A nanobody against a Rieske (2Fe-2S) protein

The target was a Rieske (2Fe-2S) protein from a Flavobacteriales bacterium.

Target sequence: MGGEGIRWHRTGVTHAGDMQEGVPARVHVAGKAICLVRWKGRVHALLDRCPHQGNSFAGGWCEGEHLVCPAHRKGFNLATGHSRGGGTDRATVIPVQERPDGLYVGLARSGLKIFGMRLW

Starting nanobody, numbered sequentially along its chain: QVQLVESGGGLVQAGGSLRLSCTASGRTFSNLVMAWFRQAPGKEREFLATVYVRIGRTYYMDSVKGRFTISRDKGKNTVYLQMDSLKPEDTAVYYCTAVEIGSISKRYWGQGTQVTVSS

A model of the two together, with the target as the first chain:
């Protein structure tokens, strides 16, 4: 079904400029742990689960174009989630918007669909 | 909570050097990621450099890379910013900041220390 709804959720971060450059941080949004990080002037969001063993990205850092998981120092591209070095692990990249009232993340609706229609 | 006190600011001639200090008080120094920002009059706040206190990893913005060095002394709960080859454009209020690893809402700011670079 093309055009599945993205629902935008407030993250609780009201000023992206107050985020420390290259420092991943965990927020909880709609029952999910989300990693937010500001890197080279852009805000990125990923599910806060390193695909290698499920560890949080908190305590990690950014290098080049990658977010580095602290547990085993695995790197994942901030734009695509692809593992550095061509591995098959992939982090889940989440859309982010900087709005006047704060940062939002876009999560795919997981609600019930009937005949291709979202009920809410 | 974390309290941050900057020191070491002042007036210096272009080409000179200055070392800023930031002492953190609290029980979680090793869990902090500390950074320096600056703000010149009429300009937006600018991130400069960061250090992960536990492991010593650093990152620098290109505008200061090679001239500024961030370091930490875990025994003194202190982070330093060594500023060399200072230019008039470096004139600003310099702020020490800290976040606890894993927290967005717990950013701590110092009061700032003025650095003035005369030509």

All structures and outcomes described here were computed, and none was confirmed by experiment.

The first step, R57Y, exchanged a positively charged CDR2 side chain for an aromatic one. The starting binder had no reliable placement on the target, so no partners could be assigned to Arg57 or any of its other residues. The variant ranked worse. It too lacked a settled pose, leaving no contacts to explain the loss.

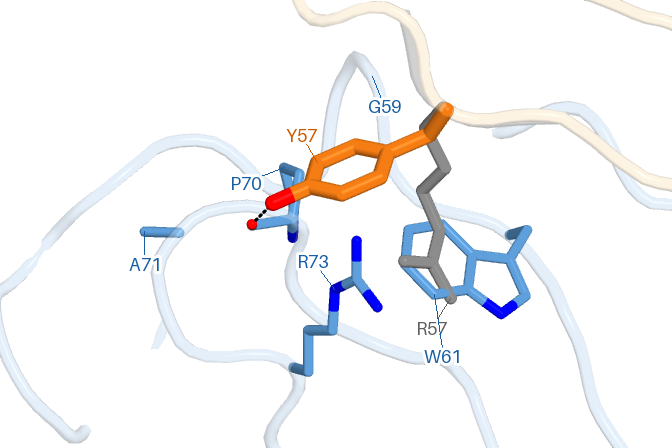
R57Y, with the old binder laid onto the new pose, the old side chain in gray, the new one in orange, and target residues including Trp61 and Arg73 in blue. The close-ups each come from a single predicted structure, whose polar contacts are dashed; only those that persist from model to model count as bonds in the text.

R57S put a small polar residue at the same position of the starting design. Predicted affinity decreased, and the placement remained uncertain. That two such different replacements both lost ground suggested some value in arginine's charge or reach.

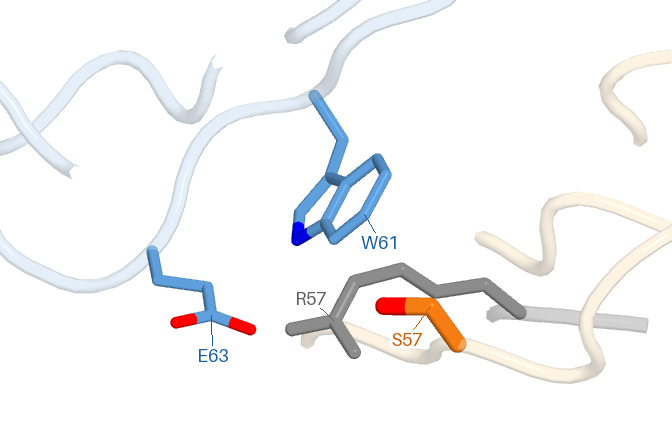
R57S with target Trp61 and Glu63.

V33H/T50H introduced imidazole rings in place of two compact, branched residues, Val33 in CDR1 and Thr50 in CDR2. The pair ranked worse than the start. No clear binding mode emerged, and neither histidine could be blamed individually.

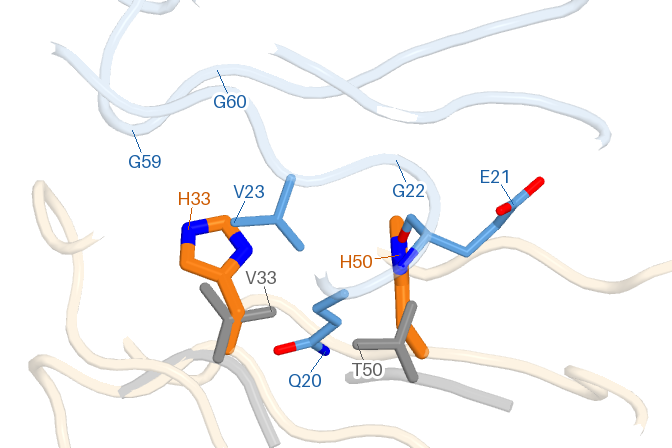
V33H/T50H with target Gln20 to Val23, Gly59 and Gly60.

In CDR1, A35S added a hydroxyl to the small side chain of Ala35. This decreased predicted affinity, for reasons the unsettled complex could not reveal.

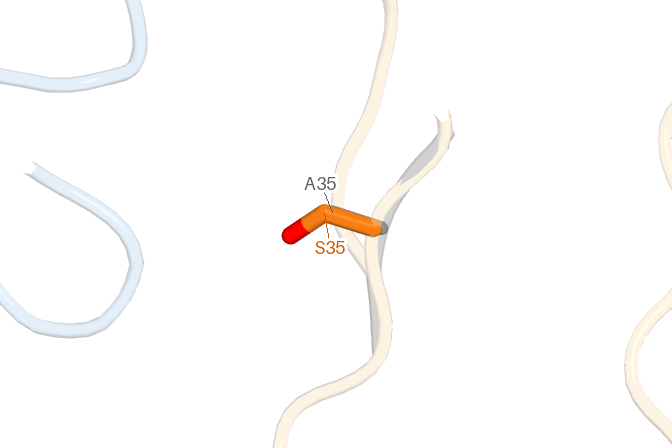
A35S, with the old binder laid onto the new pose and no target residue near enough to draw.

Y59R replaced the phenol ring of Tyr59 in CDR2 with a flexible, positively charged side chain. The design ranked worse and still had no dependable orientation, so the loss of the ring could not be separated from the gain of charge.

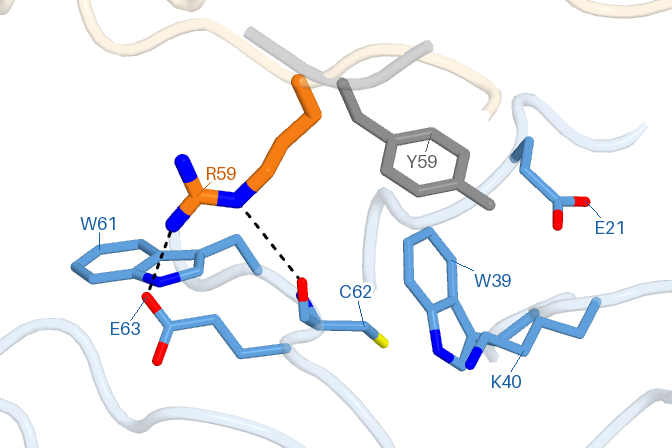
Y59R with target residues including Glu21, Trp39 and Lys40.

A35W returned to Ala35, this time with a bulky indole. Predicted affinity decreased, again without a defined pose. Together with the serine result, this hinted that the position preferred a side chain both small and nonpolar.

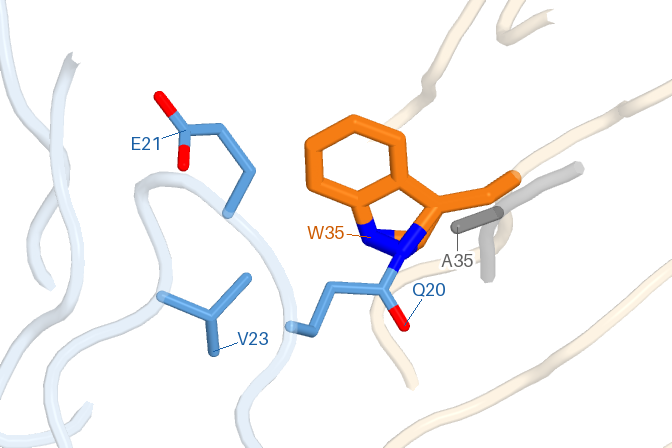
A35W with target Gln20, Glu21 and Val23.

With Y52N, the aromatic Tyr52 of CDR2 became a short amide. The result ranked worse than the start, and its geometry was too uncertain to show why.

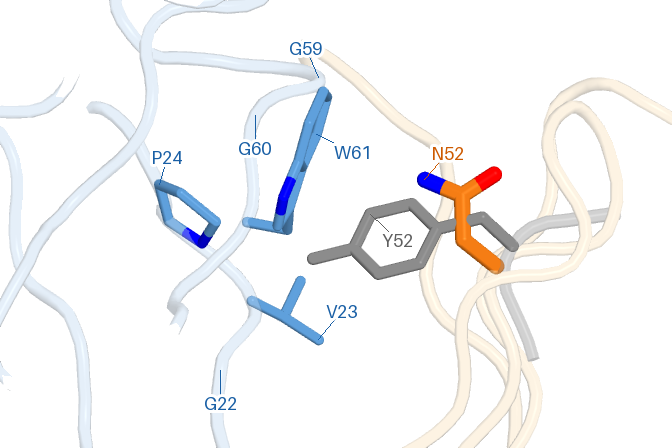
Y52N with target Gly22 to Pro24 and Gly59 to Trp61.

Y59Q gave binder position 59 a neutral amide in place of its ring. The ranking was essentially unchanged, and the starting design remained the running best. Although no pose was established, glutamine appeared to be tolerated where arginine had not been.

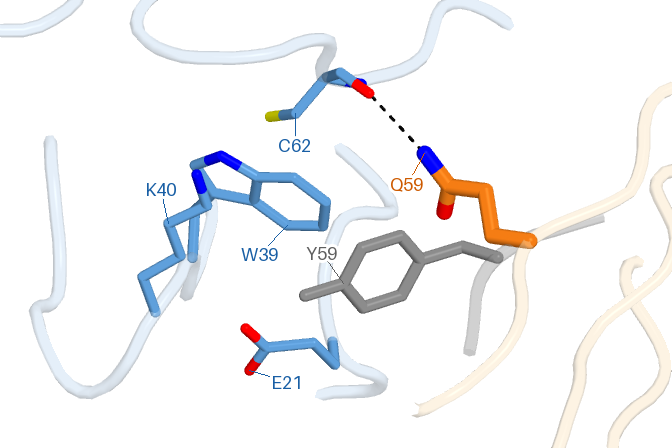
Y59Q with target Glu21, Trp39, Lys40 and Cys62.

K106N exchanged the long, charged Lys106 of CDR3, whose partners were likewise unknown, for a short neutral amide. Predicted affinity increased greatly, and the variant became the running best. The binder now had a well-defined pose, in which Asn106 only grazed target Asp18, Met19 and Gln20. Such light contact did not explain so large a gain. One possibility was that lysine had obstructed this arrangement.

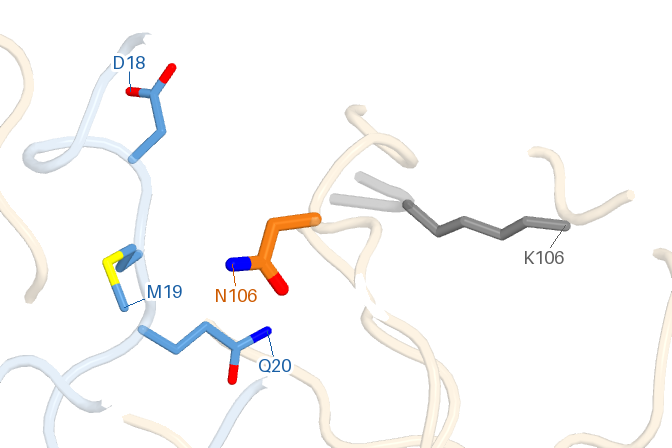
K106N with target Asp18, Met19 and Gln20.

On that background, I55T made a CDR2 residue smaller and more polar. Ile55 had only brushed target Trp61. The design ranked better, and the replacement was carried forward. Thr55 had no lasting contact with the target, but in CDR3, Ile104 gained packing against target Val13 and Arg107 gained a hydrogen bond to the backbone of target Asp18. The benefit may therefore have been indirect, through a shift in how the binder sat.

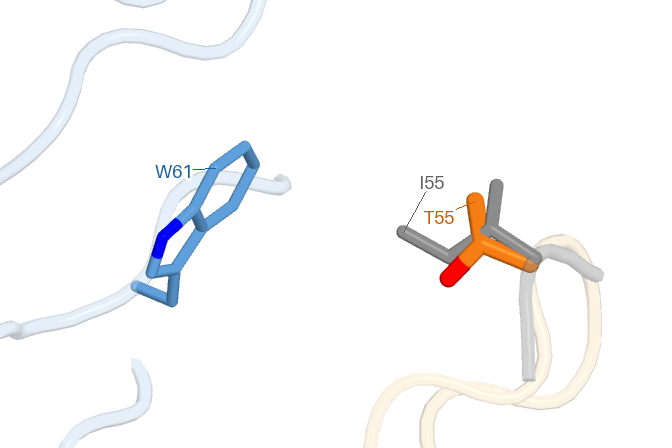
I55T with target Trp61.

Y59F removed just the hydroxyl from binder Tyr59, which lay against target Glu21 and Trp39. The variant ranked far worse and was dropped. Phe59 kept the contact with Trp39 but lost Glu21. Elsewhere, binder Ile104 lost its packing against target Ala25, and binder Arg107 its bond to the Asp18 backbone. A neutral polar tip at position 59 probably helped seat the binder, an inference consistent with the earlier tolerance of glutamine.

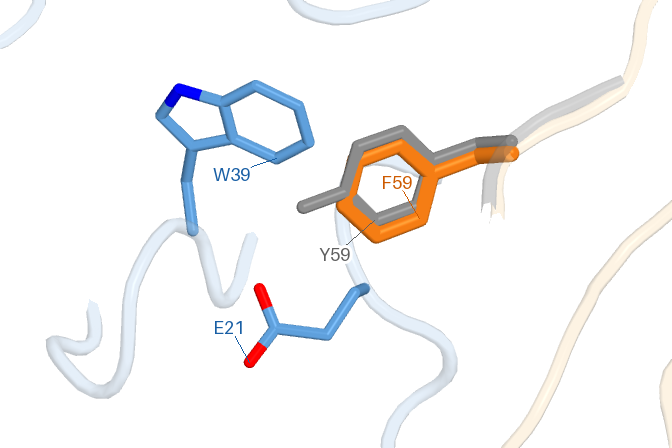
Y59F with target Glu21 and Trp39.

V33A trimmed binder Val33, which touched target Val23 and formed a hydrogen bond through its backbone to target Gln20. Predicted affinity increased, giving a new running best. Ala33 retained both interactions, so the contacts alone did not account for the gain. A single methyl group may have fitted against Val23 with less crowding than a branched side chain.

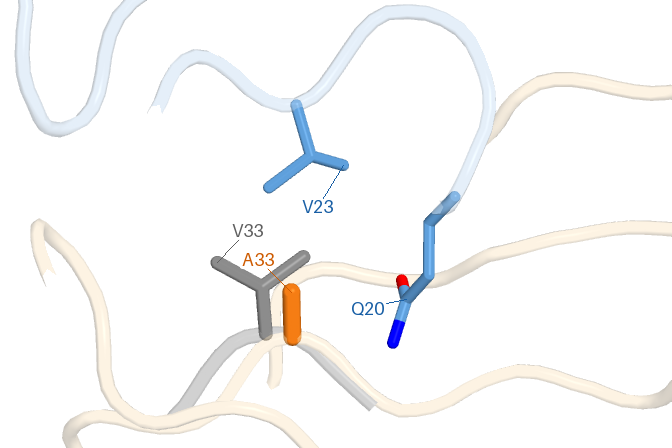
V33A with target Gln20 and Val23.

Y52Q/S103D altered two loops at once. In CDR2, Tyr52 had rested against target Val23 and Gly59 and hydrogen-bonded to the backbone of target Gly60. In CDR3, Ser103 had made only glancing contact with target Ala25. The combination ranked better, and both replacements were kept.

Gln52 preserved the Gly59 and Gly60 interactions and gave up Val23, which binder Thr50 now contacted. Asp103 formed a backbone-to-backbone hydrogen bond with Arg26, in a strand of the target. Binder Ile101 and Ile104 gained similar bonds to Arg26, while binder Gly102 lost its own. CDR3 thus seemed to pair more fully with the strand, and no salt bridge between Asp103 and Arg26 was seen. Glutamine may have had the reach that asparagine lacked at position 52, though the backgrounds differed, and neither replacement could be credited alone.

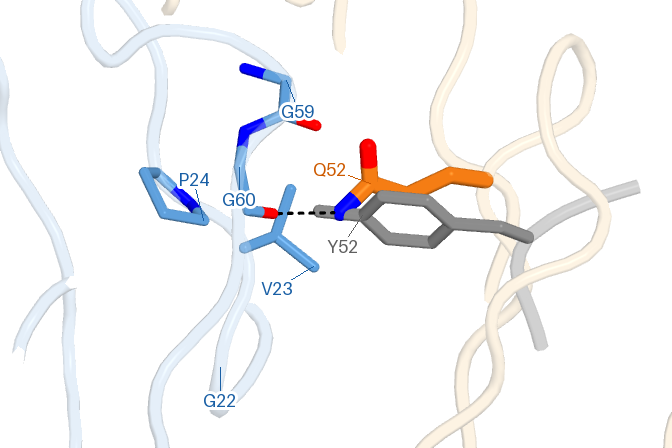
Y52Q with target Gly22 to Pro24, Gly59 and Gly60.

A33V restored valine where binder Ala33 met target Gln20 and Val23. Predicted affinity decreased sharply, and the complex no longer had a reliable pose. Valine had been compatible with a defined pose before Y52Q/S103D, so the rearranged interface may have left less room for a branch close to the backbone.

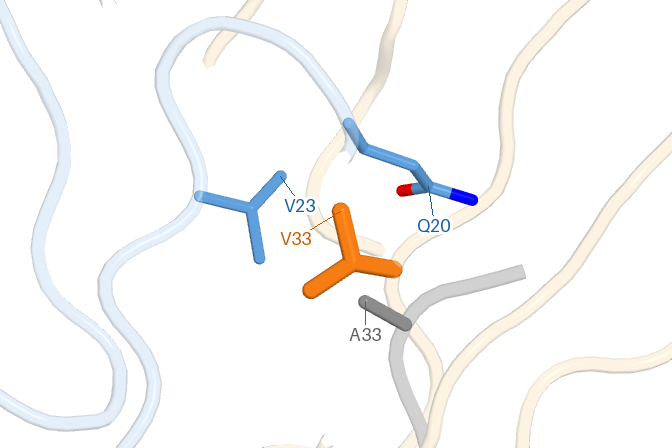
A33V with target Gln20 and Val23.

A33V/I101V combined the same replacement with a shortening of Ile101 in CDR3, which lay against target Ala58 and bonded to the backbone of target Arg26. This design ranked far worse than the running best and could not be placed with confidence. The smaller residue at 101 evidently did not compensate for Val33, and its own effect remained unknown.

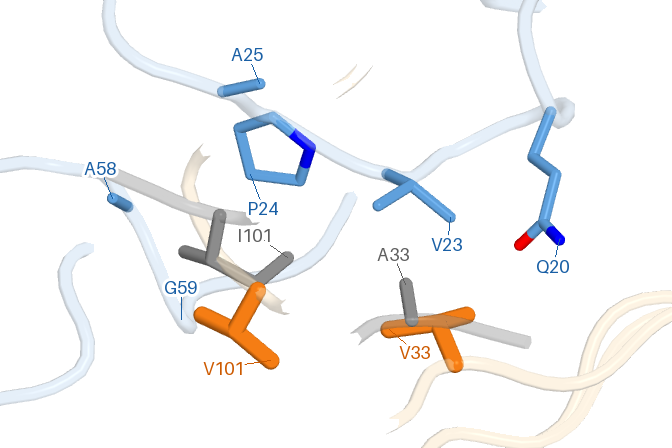
A33V/I101V with target residues including Gln20, Val23, Ala25 and Ala58.

R107N removed a positive charge from CDR3, where Arg107 by then only skimmed target Val13. Predicted affinity held about level, and the replacement was not adopted. Asn107 found no steady partner, while binder Ser105 gained contact with target Gly12. The side chain at 107 appeared to matter little in this arrangement.

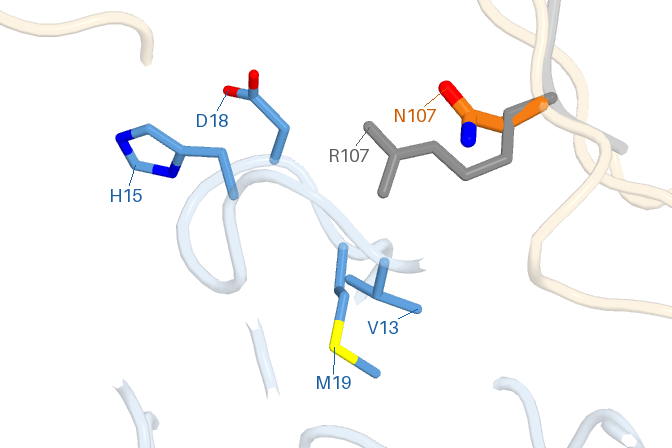
R107N with target Val13, His15, Asp18 and Met19.

A33Q/I104L lengthened binder Ala33, beside target Gln20 and Val23, and moved the branch point of binder Ile104. That isoleucine had nestled against target Ala25, Val27 and Leu36 while bonding to the Arg26 backbone. The variant ranked worse and was set aside.

Gln33 kept alanine's contacts, suggesting that length was less disruptive there than valine's branching. Leu104 touched target Val13, Ala25 and Val27 but lost Leu36 and the Arg26 bond. Binder Thr50 lost target Val23, and binder Gln52 traded its Gly59 packing and Gly60 bond for a hydrogen bond to the backbone of target Gly59. Either replacement, or both, could have loosened the fit.

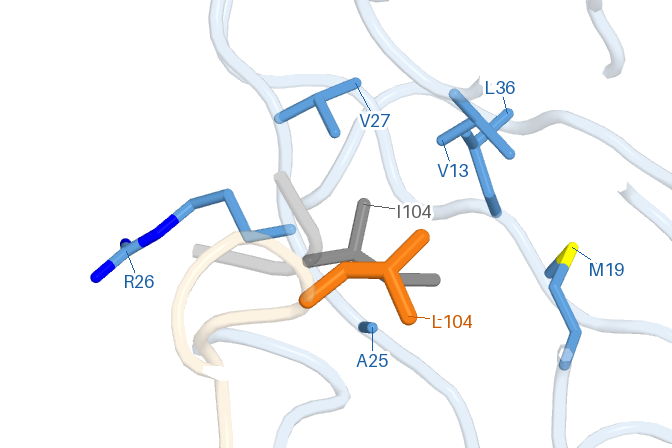
I104L with target residues including Val13, Ala25, Arg26, Val27 and Leu36.

The best design overall carried V33A/Y52Q/I55T/S103D/K106N. It ranked far better than the start and had a confidently predicted interface.

Final sequence: QVQLVESGGGLVQAGGSLRLSCTASGRTFSNLAMAWFRQAPGKEREFLATVQVRTGRTYYMDSVKGRFTISRDKGKNTVYLQMDSLKPEDTAVYYCTAVEIGDISNRYWGQGTQVTVSS

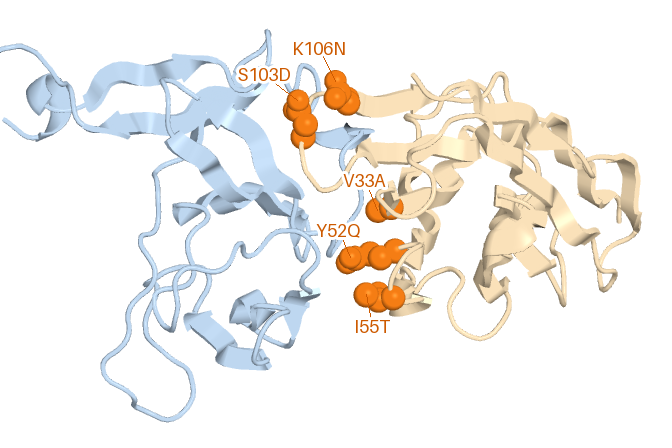
The whole final complex, with the target in pale blue, the binder in pale orange, and side chains that differ from the start as orange spheres.

Taken together, the predictions favored a binder that enclosed the target segment from Asp18 to Val23 and paired CDR3 with the adjoining strand. Target Asp18 formed a salt bridge with framework Arg45 and lay against framework Phe37 and Trp109. Target Gln20 hydrogen-bonded with binder Thr50 and the Ala33 backbone and touched binder Ala35 and Phe47, while target Glu21 was covered by binder Phe47, Tyr59 and Met61. Along the strand, binder residues 101, 103 and 104 bonded to the Arg26 backbone, and Ile104 supplied an aliphatic side chain for the hydrophobic patch of target Ala25, Val27 and Leu36. The framework contacts were never tested by replacement.

On the binder, the predictions favored alanine at 33 and 35, tyrosine with its hydroxyl at 59, short neutral polar residues at 55 and 106, and Gln52 together with Asp103. Arg57 lay against target Trp61 and, despite the like charge of nearby target Arg73, was preferred to tyrosine or serine, although positions 35 and 57 were compared only before a pose emerged. Position 107 accepted either arginine or asparagine. The choices most strongly disfavored were lysine at 106, phenylalanine at 59 and, once Gln52 and Asp103 were present, valine at 33.